Scientist: The target is CdiI immunity protein domain-containing protein: MDQSHLDVRLPPLWEEHRQAPFPGRFRGVNIAGVELILLDSYVAGLALSELSGGLDDDDIPTLWACITDLDKILPLIGDEYCRSYYARLRAIAGFIARGYLPSAI

The starting nanobody, numbered sequentially along its chain, is: QVQLVESGGGMVQPGGSLRLSCAASGFTFSNRVMSWVRRAPGKGPEWVSVIDLIRGYSSYADSVEGRFTISRDNAKNTLYLQMNSLKPEDTALYYCARDGYYSGPGGFSYWGQGTQVTVSS

The predicted pose of the binder on its target:
């Protein structure tokens, strides 16, 4: 891994997510205009890209859209497992985002 | 240098089948969520299908569920759409797309030139 700004918390959290079963009864479920399985897929793609060398400029708007949608749907998920699944995705997206935010050196 | 080249379109009778292909280059294909999007005459883009990188799940628009199957071959950098039981309503220019998180988020998508599917009796 060549990226010196990779949040060190991302790899273990991604591995946990990769092994977690998708909440099966939520296949095809849309909450507030957000397709849950699409959101999972797009955050997974961003995590894989970050771990393999970082995001490019085209990925950044997708990352923020995913974060926006995660923040919108999380309070609306009643099922405890499904909520924890998407909360982990939100944490993953947040760790990715740290490498692309303005910050002091 | 992202390039997406769709192929496999054509004219078919209602009830027929077609298999679309999308050859991808200029990026790491295996790391990207890929989608099919279509544009019917006089209409805006309509999301058709997406394939999940991790679980192998597919998701489809209600209008094509049960008739279309998306797949990918990461070794060949190729995305596929198997279209069965085609209807006249499926007539459209079909595009493969990268980074098209719905039609809304972020405003960046890479699209090919599209392949025409025409379903007529």
């Amino acid at each position: 891994m060549d990226q010196s700004h990779l949040d060190v918390r991302l790899p273990p959290l991604w591995e946990e997510h990769r092994q977690a079963p998708f909440p099966g009864r939520f296949r095809g479920v849309n909450i507030a205009g957000v397709e849950l399985i699409l959101l999972d897929s797009y955050v997974a793609g961003l995590a894989l890209s970050e771990l393999s060398g970082g995001l490019d400029d085209d990925d950044i708007p997708t990352l923020w859209a995913c974060i926006t949608d995660l923040d919108k749907i999380l309070p609306l998920i009643g099922d405890e497992y499904c909520r924890s699944y998407y909360a982990r995705l939100r944490a993953i997206a947040g760790f990715i985002a740290r490498g692309y935010l303005p910050s002091a050196i | 240098q992202v390039q997406l080249v769709e192929s496999g379109g054509g004219m078919v009778q209602p009830g027929g089948s077609l298999r679309l292909s999308c050859a991808a280059s200029g990026f790491t294909f295996s790391n990207r969520v890929m989608s099919w999007v279509r544009r019917a005459p006089g209409k805006g883009p309509e999301w058709v299908s997406v394939i999940d990188l991790i679980r192998g799940y597919s998701s489809y628009a209600d209008s094509v569920e049960g008739r279309f199957t998306i797949s990918r071959d990461n070794a060949k950098n190729t995305l596929y759409l198997q279209m069965n039981s085609l209807k006249p309503e499926d007539t459209a220019l079909y595009y493969c797309a990268r980074d098209g998180y719905y039609s809304g988020p972020g405003g960046f998508s890479y699209w090919g030139q599209g392949t025409q599917v025409t379903v007529s009796s």

Colleague: All structures and binding effects here are computed rather than measured.

Scientist: Assess whether the binder mutation V33K damages binding.

Colleague: It does; predicted binding suffers. Neither valine nor lysine at this CDR1 position gives a reliably placed binder, so contacts cannot explain why.

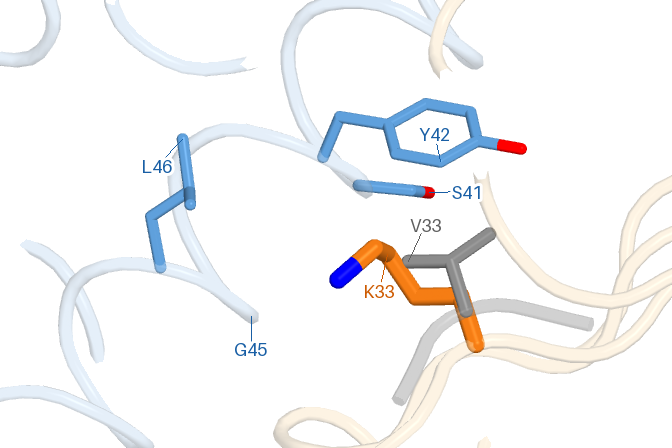
V33K near target Ser41, Tyr42, Gly45 and Leu46, with the old side chain gray, the new one orange and target residues blue. Throughout, dashed lines are the polar contacts of just the one model drawn; some don't hold up in repeat predictions, and the text doesn't count them.

Scientist: True or false: Y101E strengthens binding.

Colleague: False; modelled binding gets weaker. An acid replaces an aromatic ring in CDR3, but the docking is uncertain before and after.

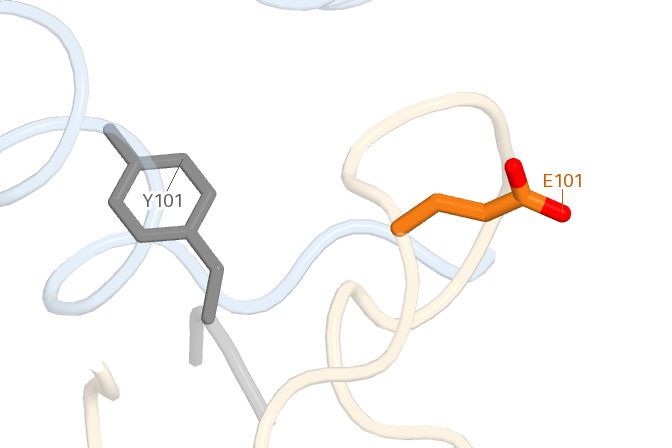
Y101E, with the old binder laid onto the new pose and no target residue close enough to draw.

Scientist: Does the Y101M/Y110K candidate lose affinity?

Colleague: No, predicted affinity is about the same. Two CDR3 tyrosines go, and there is still no dependable pose to interpret. The starting design remains the baseline.

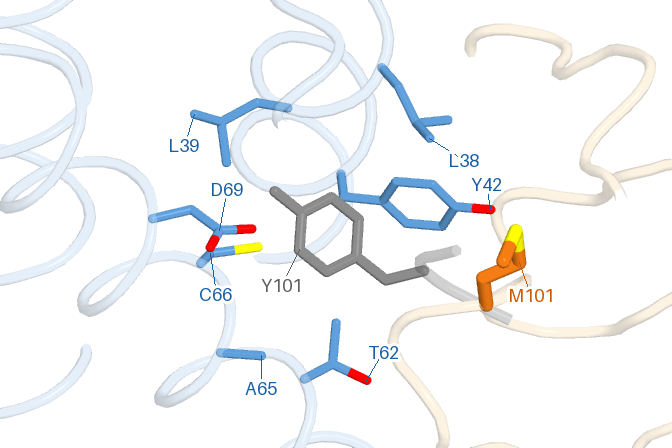
Y101M near target Leu39, Tyr42, Ala65, Cys66 and Asp69.

Scientist: Is V33Q deleterious to binding?

Colleague: Yes, it is predicted to be. Glutamine is longer and more polar than valine, but the binder's placement stays unresolved, leaving the cause open.

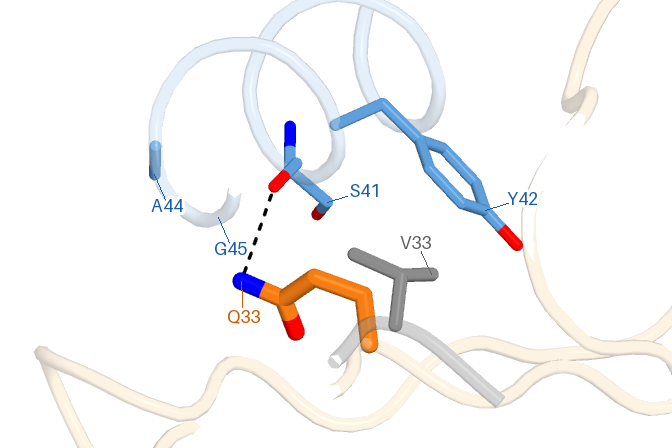
V33Q near target Ser41, Tyr42, Ala44 and Gly45.

Scientist: Does R55Y tend to improve or spoil binding?

Colleague: It greatly improves predicted binding. Where the arginine version has no settled pose, Tyr55 in CDR2 hydrogen-bonds to target Asp40 and lies against Asp40, Ser41 and Ala44. A flat ring with a polar tip probably suits that helix surface better than a flexible, charged chain. This becomes the baseline.

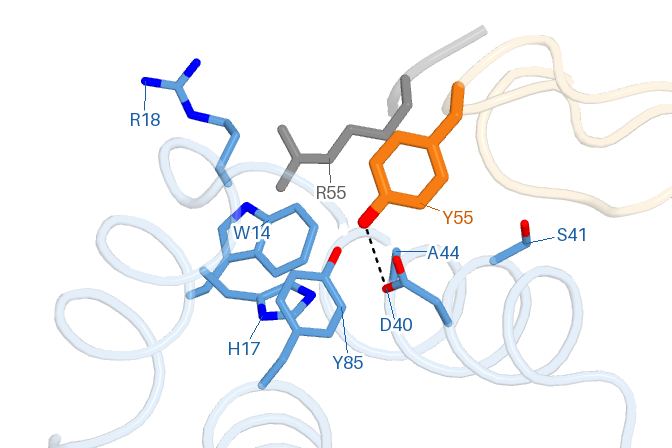
R55Y near target Asp40, Ser41, Ala44 and Tyr85.

Scientist: Can you tell me whether Y110D damages the interface?

Colleague: Yes, binding is expected to suffer. Tyr110 in CDR3 rests against target Asp58 and hydrogen-bonds to it. Aspartate gives that up and puts two negative charges close together, where they probably repel.

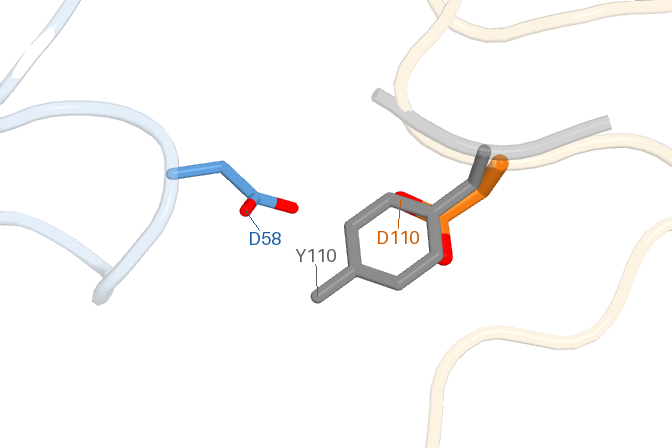
Y110D near target Asp58.

Scientist: Assess whether I54Y harms binding.

Colleague: It does; computed binding weakens. Ile54 in CDR2 touches target Gly45 and Leu48, whereas tyrosine keeps Leu48 and trades Gly45 for Trp14. The ring may be too bulky to sit as closely against the helix.

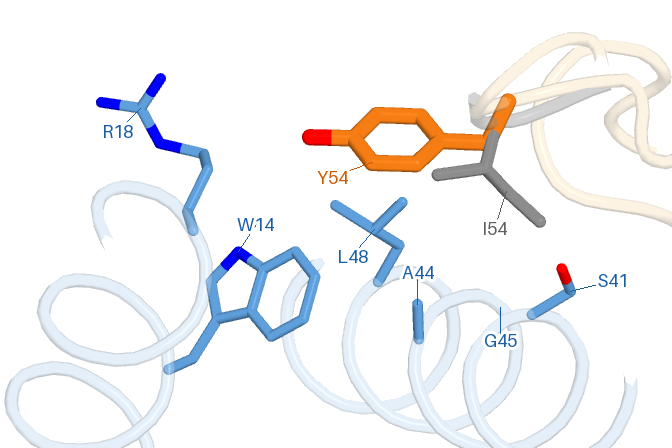
I54Y near target Trp14, Gly45 and Leu48.

Scientist: True or false: G100L strengthens binding.

Colleague: True, predicted binding improves. This CDR3 position keeps its backbone hydrogen bond to target Thr62, and leucine adds packing against target Asp58. Hydrogen bonds also appear from binder Arg32 to target Ser49, and from the binder's Asp99 backbone to target Tyr42. Replacing flexible glycine may steady the loop. G100L joins R55Y in the baseline.

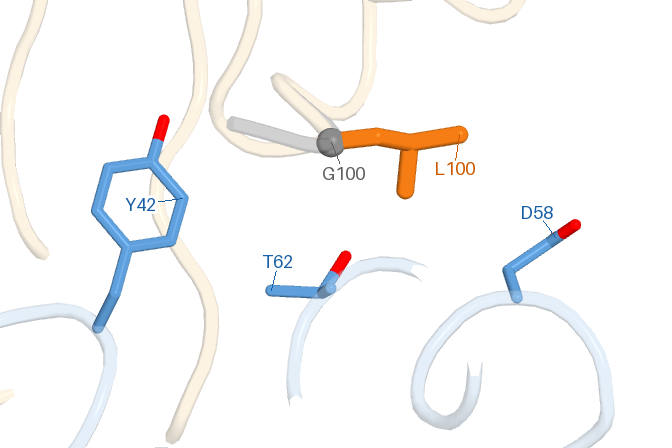
G100L near target Tyr42, Asp58 and Thr62.

Scientist: Does the V33M/Y101M candidate lose affinity?

Colleague: Yes, predicted affinity falls sharply. Binder Tyr101 nestles among target Leu39, Tyr42, Ala65, Cys66 and Asp69, hydrogen-bonding to Asp69; methionine keeps only Tyr42. Binder Met33 adds target Ser41 to valine's contact with Tyr42. Elsewhere, binder Ile54 gains target Ala44, while binder Asp99 loses its backbone bond to Tyr42. Losing the ring looks costly, but this pair cannot apportion the blame.

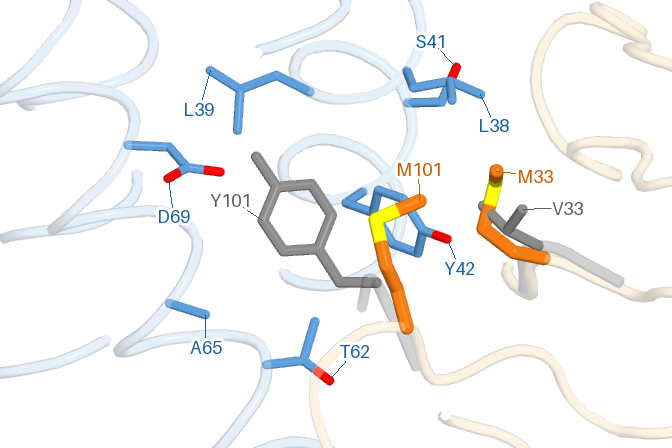
V33M/Y101M near target Leu39, Ser41, Tyr42, Ala65 and Asp69.

Scientist: Is I54S deleterious?

Colleague: Yes, severely so in the prediction. Isoleucine covers target Gly45 and Leu48, while with serine the binder can no longer be placed reliably. A small polar side chain probably offers too little to that nonpolar patch.

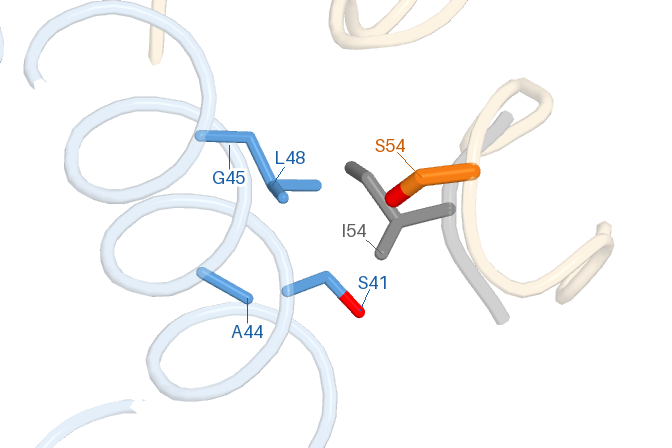
I54S near target Ser41, Ala44, Gly45 and Leu48.

Scientist: Does R32Y tend to improve or spoil binding?

Colleague: It tends to spoil modelled binding. Arg32 in CDR1 forms salt bridges with target Asp56 and Asp59 and a hydrogen bond with Ser49. Tyrosine touches and hydrogen-bonds to Asp59 alone, suggesting that a neutral ring cannot stand in for positive charge here.

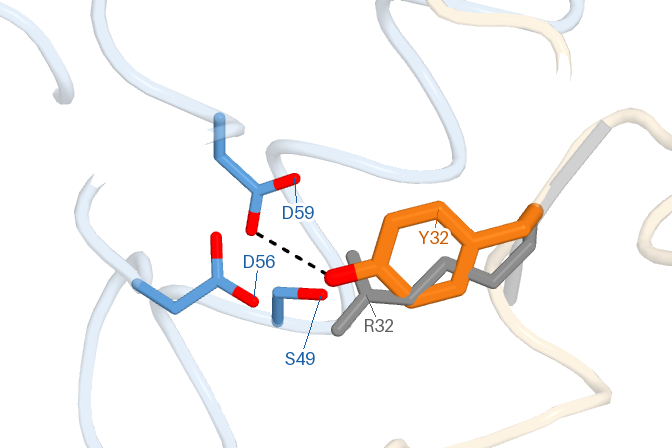
R32Y near target Ser49, Asp56 and Asp59.

Scientist: Can you tell me whether V33L damages the interface?

Colleague: Yes, binding is expected to suffer badly. Leucine keeps valine's contact with target Tyr42 and also reaches Ser41, and binder Ile54 picks up target Ala44. However, binder Tyr55 loses its hydrogen bond and packing with target Asp40, and binder Asp99 its backbone bond to Tyr42. Even a little extra bulk seems to push neighbouring contacts out of alignment.

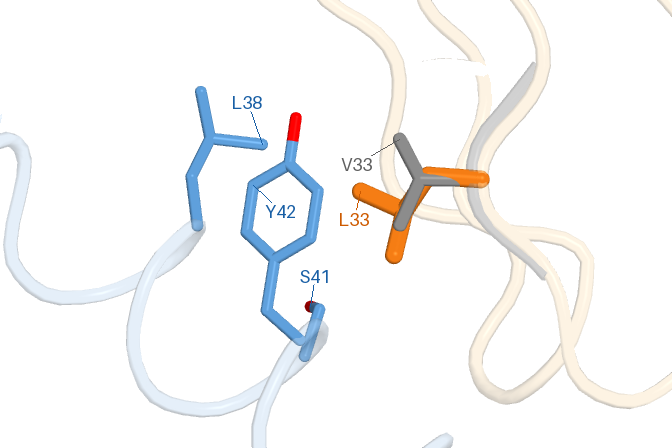
V33L near target Leu38, Ser41 and Tyr42.

Scientist: Assess whether I54Y damages binding now that the baseline carries G100L.

Colleague: It does; predicted binding drops steeply. Tyrosine again exchanges target Gly45 for Trp14 while retaining Leu48. Binder Asn31 gains a hydrogen bond to the Gly45 backbone, apparently without compensating. The contacts do not explain why the penalty is larger here.

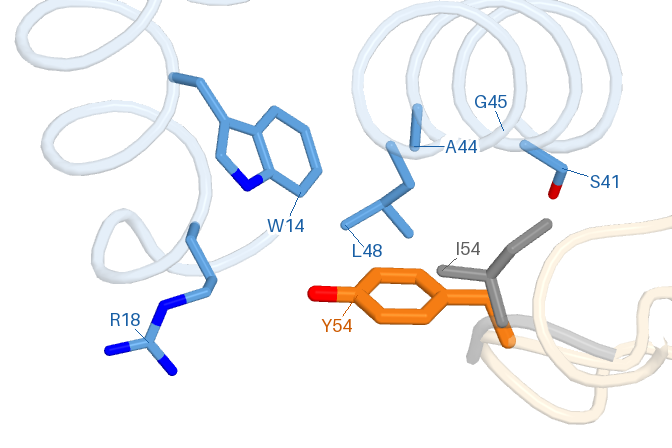
I54Y near target Trp14, Ala44, Gly45 and Leu48.

Scientist: True or false: R32Y/V33W strengthens binding.

Colleague: False; computed binding gets much weaker. In the baseline, binder Arg32 engages target Ser49, Asp56 and Asp59, and binder Val33 meets target Tyr42. The candidate has no trustworthy pose. R32Y is unfavorable alone, and tryptophan's bulk plausibly adds to the harm.

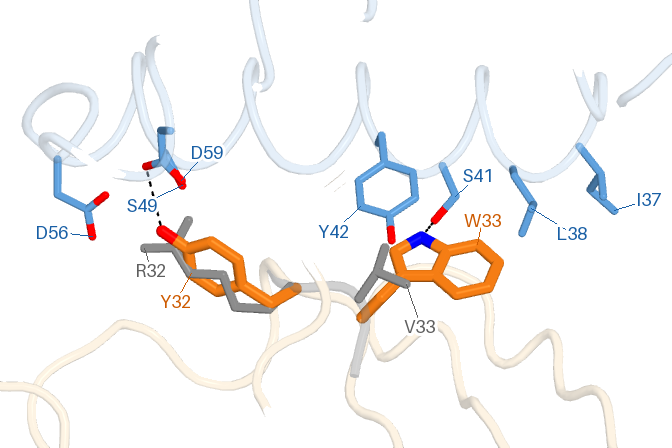
R32Y/V33W near target Ser41, Tyr42, Ser49, Asp56 and Asp59.

Scientist: Does the N31Y/L53N candidate lose affinity?

Colleague: No, it gains predicted affinity. In CDR1, Asn31 touches target Leu48 and hydrogen-bonds to Ser49; tyrosine drops the bond and lies against both. In CDR2, Leu53 has no consistent contact, and asparagine only grazes target Ser41 and Gly45.

Their neighbours shift too. Binder Ile54 leaves target Gly45 and Leu48. Binder Tyr55 leaves target Ser41, gaining packing with Phe22 and Ile37 and a backbone hydrogen bond to Arg27. The benefit may come from this resettling, though neither mutation can be credited alone. Both enter the baseline.

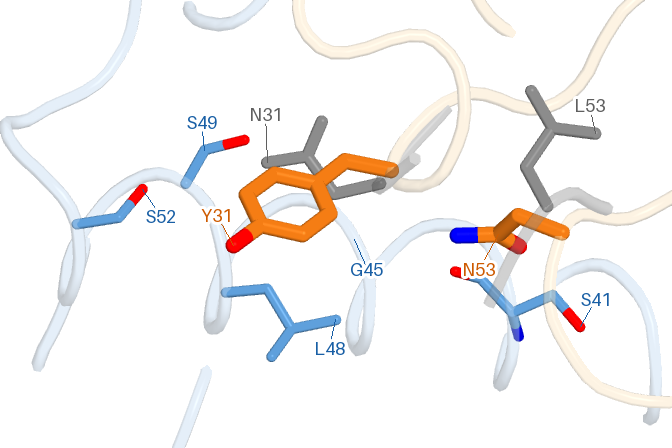
N31Y/L53N near target Ser41, Gly45, Leu48 and Ser49.

Scientist: Is R98Y deleterious to binding?

Colleague: Yes, it is predicted to be strongly deleterious. Arg98 in CDR3 forms salt bridges with target Asp56 and Asp59, whereas tyrosine merely brushes Asp59. Binder Arg32 also loses its hydrogen bond to target Ser49. This acidic patch appears to favor having both arginines.

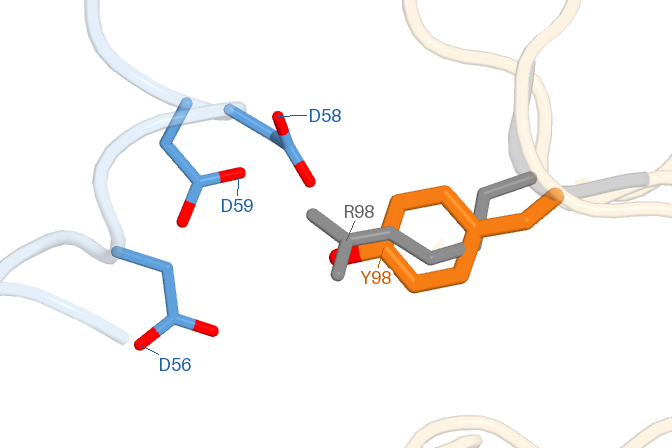
R98Y near target Asp56, Asp58 and Asp59.

Scientist: Does D99F tend to improve or spoil binding?

Colleague: It spoils modelled binding by a wide margin. Asp99 in CDR3 sits against target Tyr42 and hydrogen-bonds to it. Phenylalanine still touches Tyr42 but can bond only through its backbone. Binder Leu100 and Ser109 lose their respective hydrogen bonds to target Thr62 and Asp58, and binder Asp52 loses packing with target Ser41. The large ring probably distorts the loop's fit.

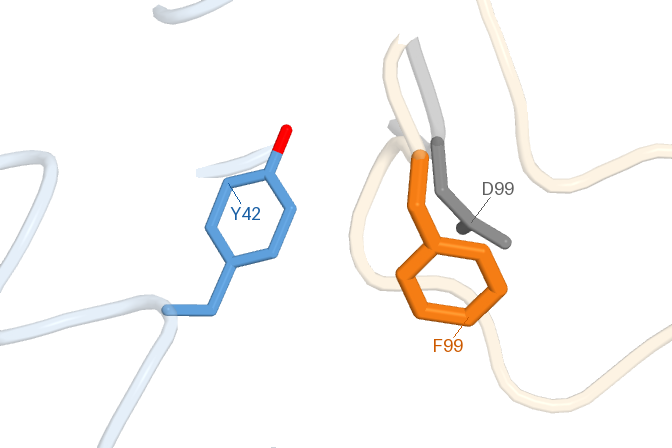
D99F near target Tyr42.

Scientist: Which candidate is best overall?

Colleague: The one carrying N31Y/L53N/R55Y/G100L. It is predicted to bind far better than the start, with a confidently modelled interface. Its sequence is: QVQLVESGGGMVQPGGSLRLSCAASGFTFSYRVMSWVRRAPGKGPEWVSVIDNIYGYSSYADSVEGRFTISRDNAKNTLYLQMNSLKPEDTALYYCARDLYYSGPGGFSYWGQGTQVTVSS

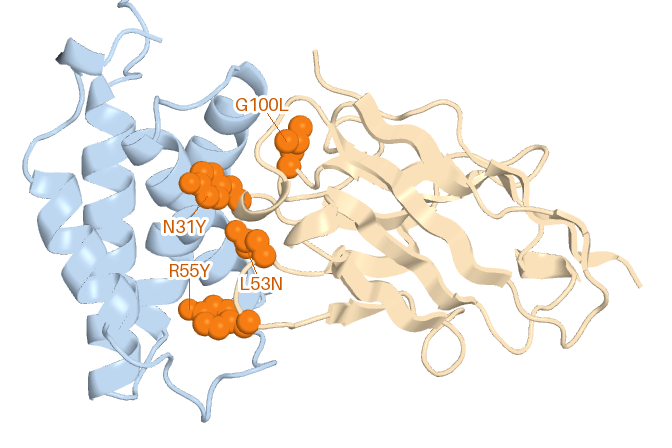
The whole final complex, with the target pale blue, the binder pale orange and the side chains changed by N31Y/L53N/R55Y/G100L as orange spheres.

Scientist: What does this target want from a binder?

Colleague: The predictions favor tyrosines that both pack and hydrogen-bond. Binder Tyr55 has the clearest support, lying against target Phe22, Ile37 and Asp40 and bonding to Asp40 and Tyr85. Binder Tyr101 spans the helical surface from target Tyr42 to Asp69, and binder Tyr110 holds target Asp58. Binder Tyr57 similarly engages target Glu35, though no candidate tests it.

They also favor positive charge at binder Arg32 and Arg98, facing target Asp56 and Asp59. Around target Tyr42, the binder does best with compact Val33 and small, hydrogen-bonding Asp99. Medium-sized nonpolar side chains suit binder positions 54 and 100, and Tyr31 with Asn53 is favored as a pair.

On the binder, the predictions argue against enlarging Val33, making Ile54 aromatic or small and polar, putting rings in place of Arg32, Arg98 or Asp99, and placing an acid at position 110, beside target Asp58.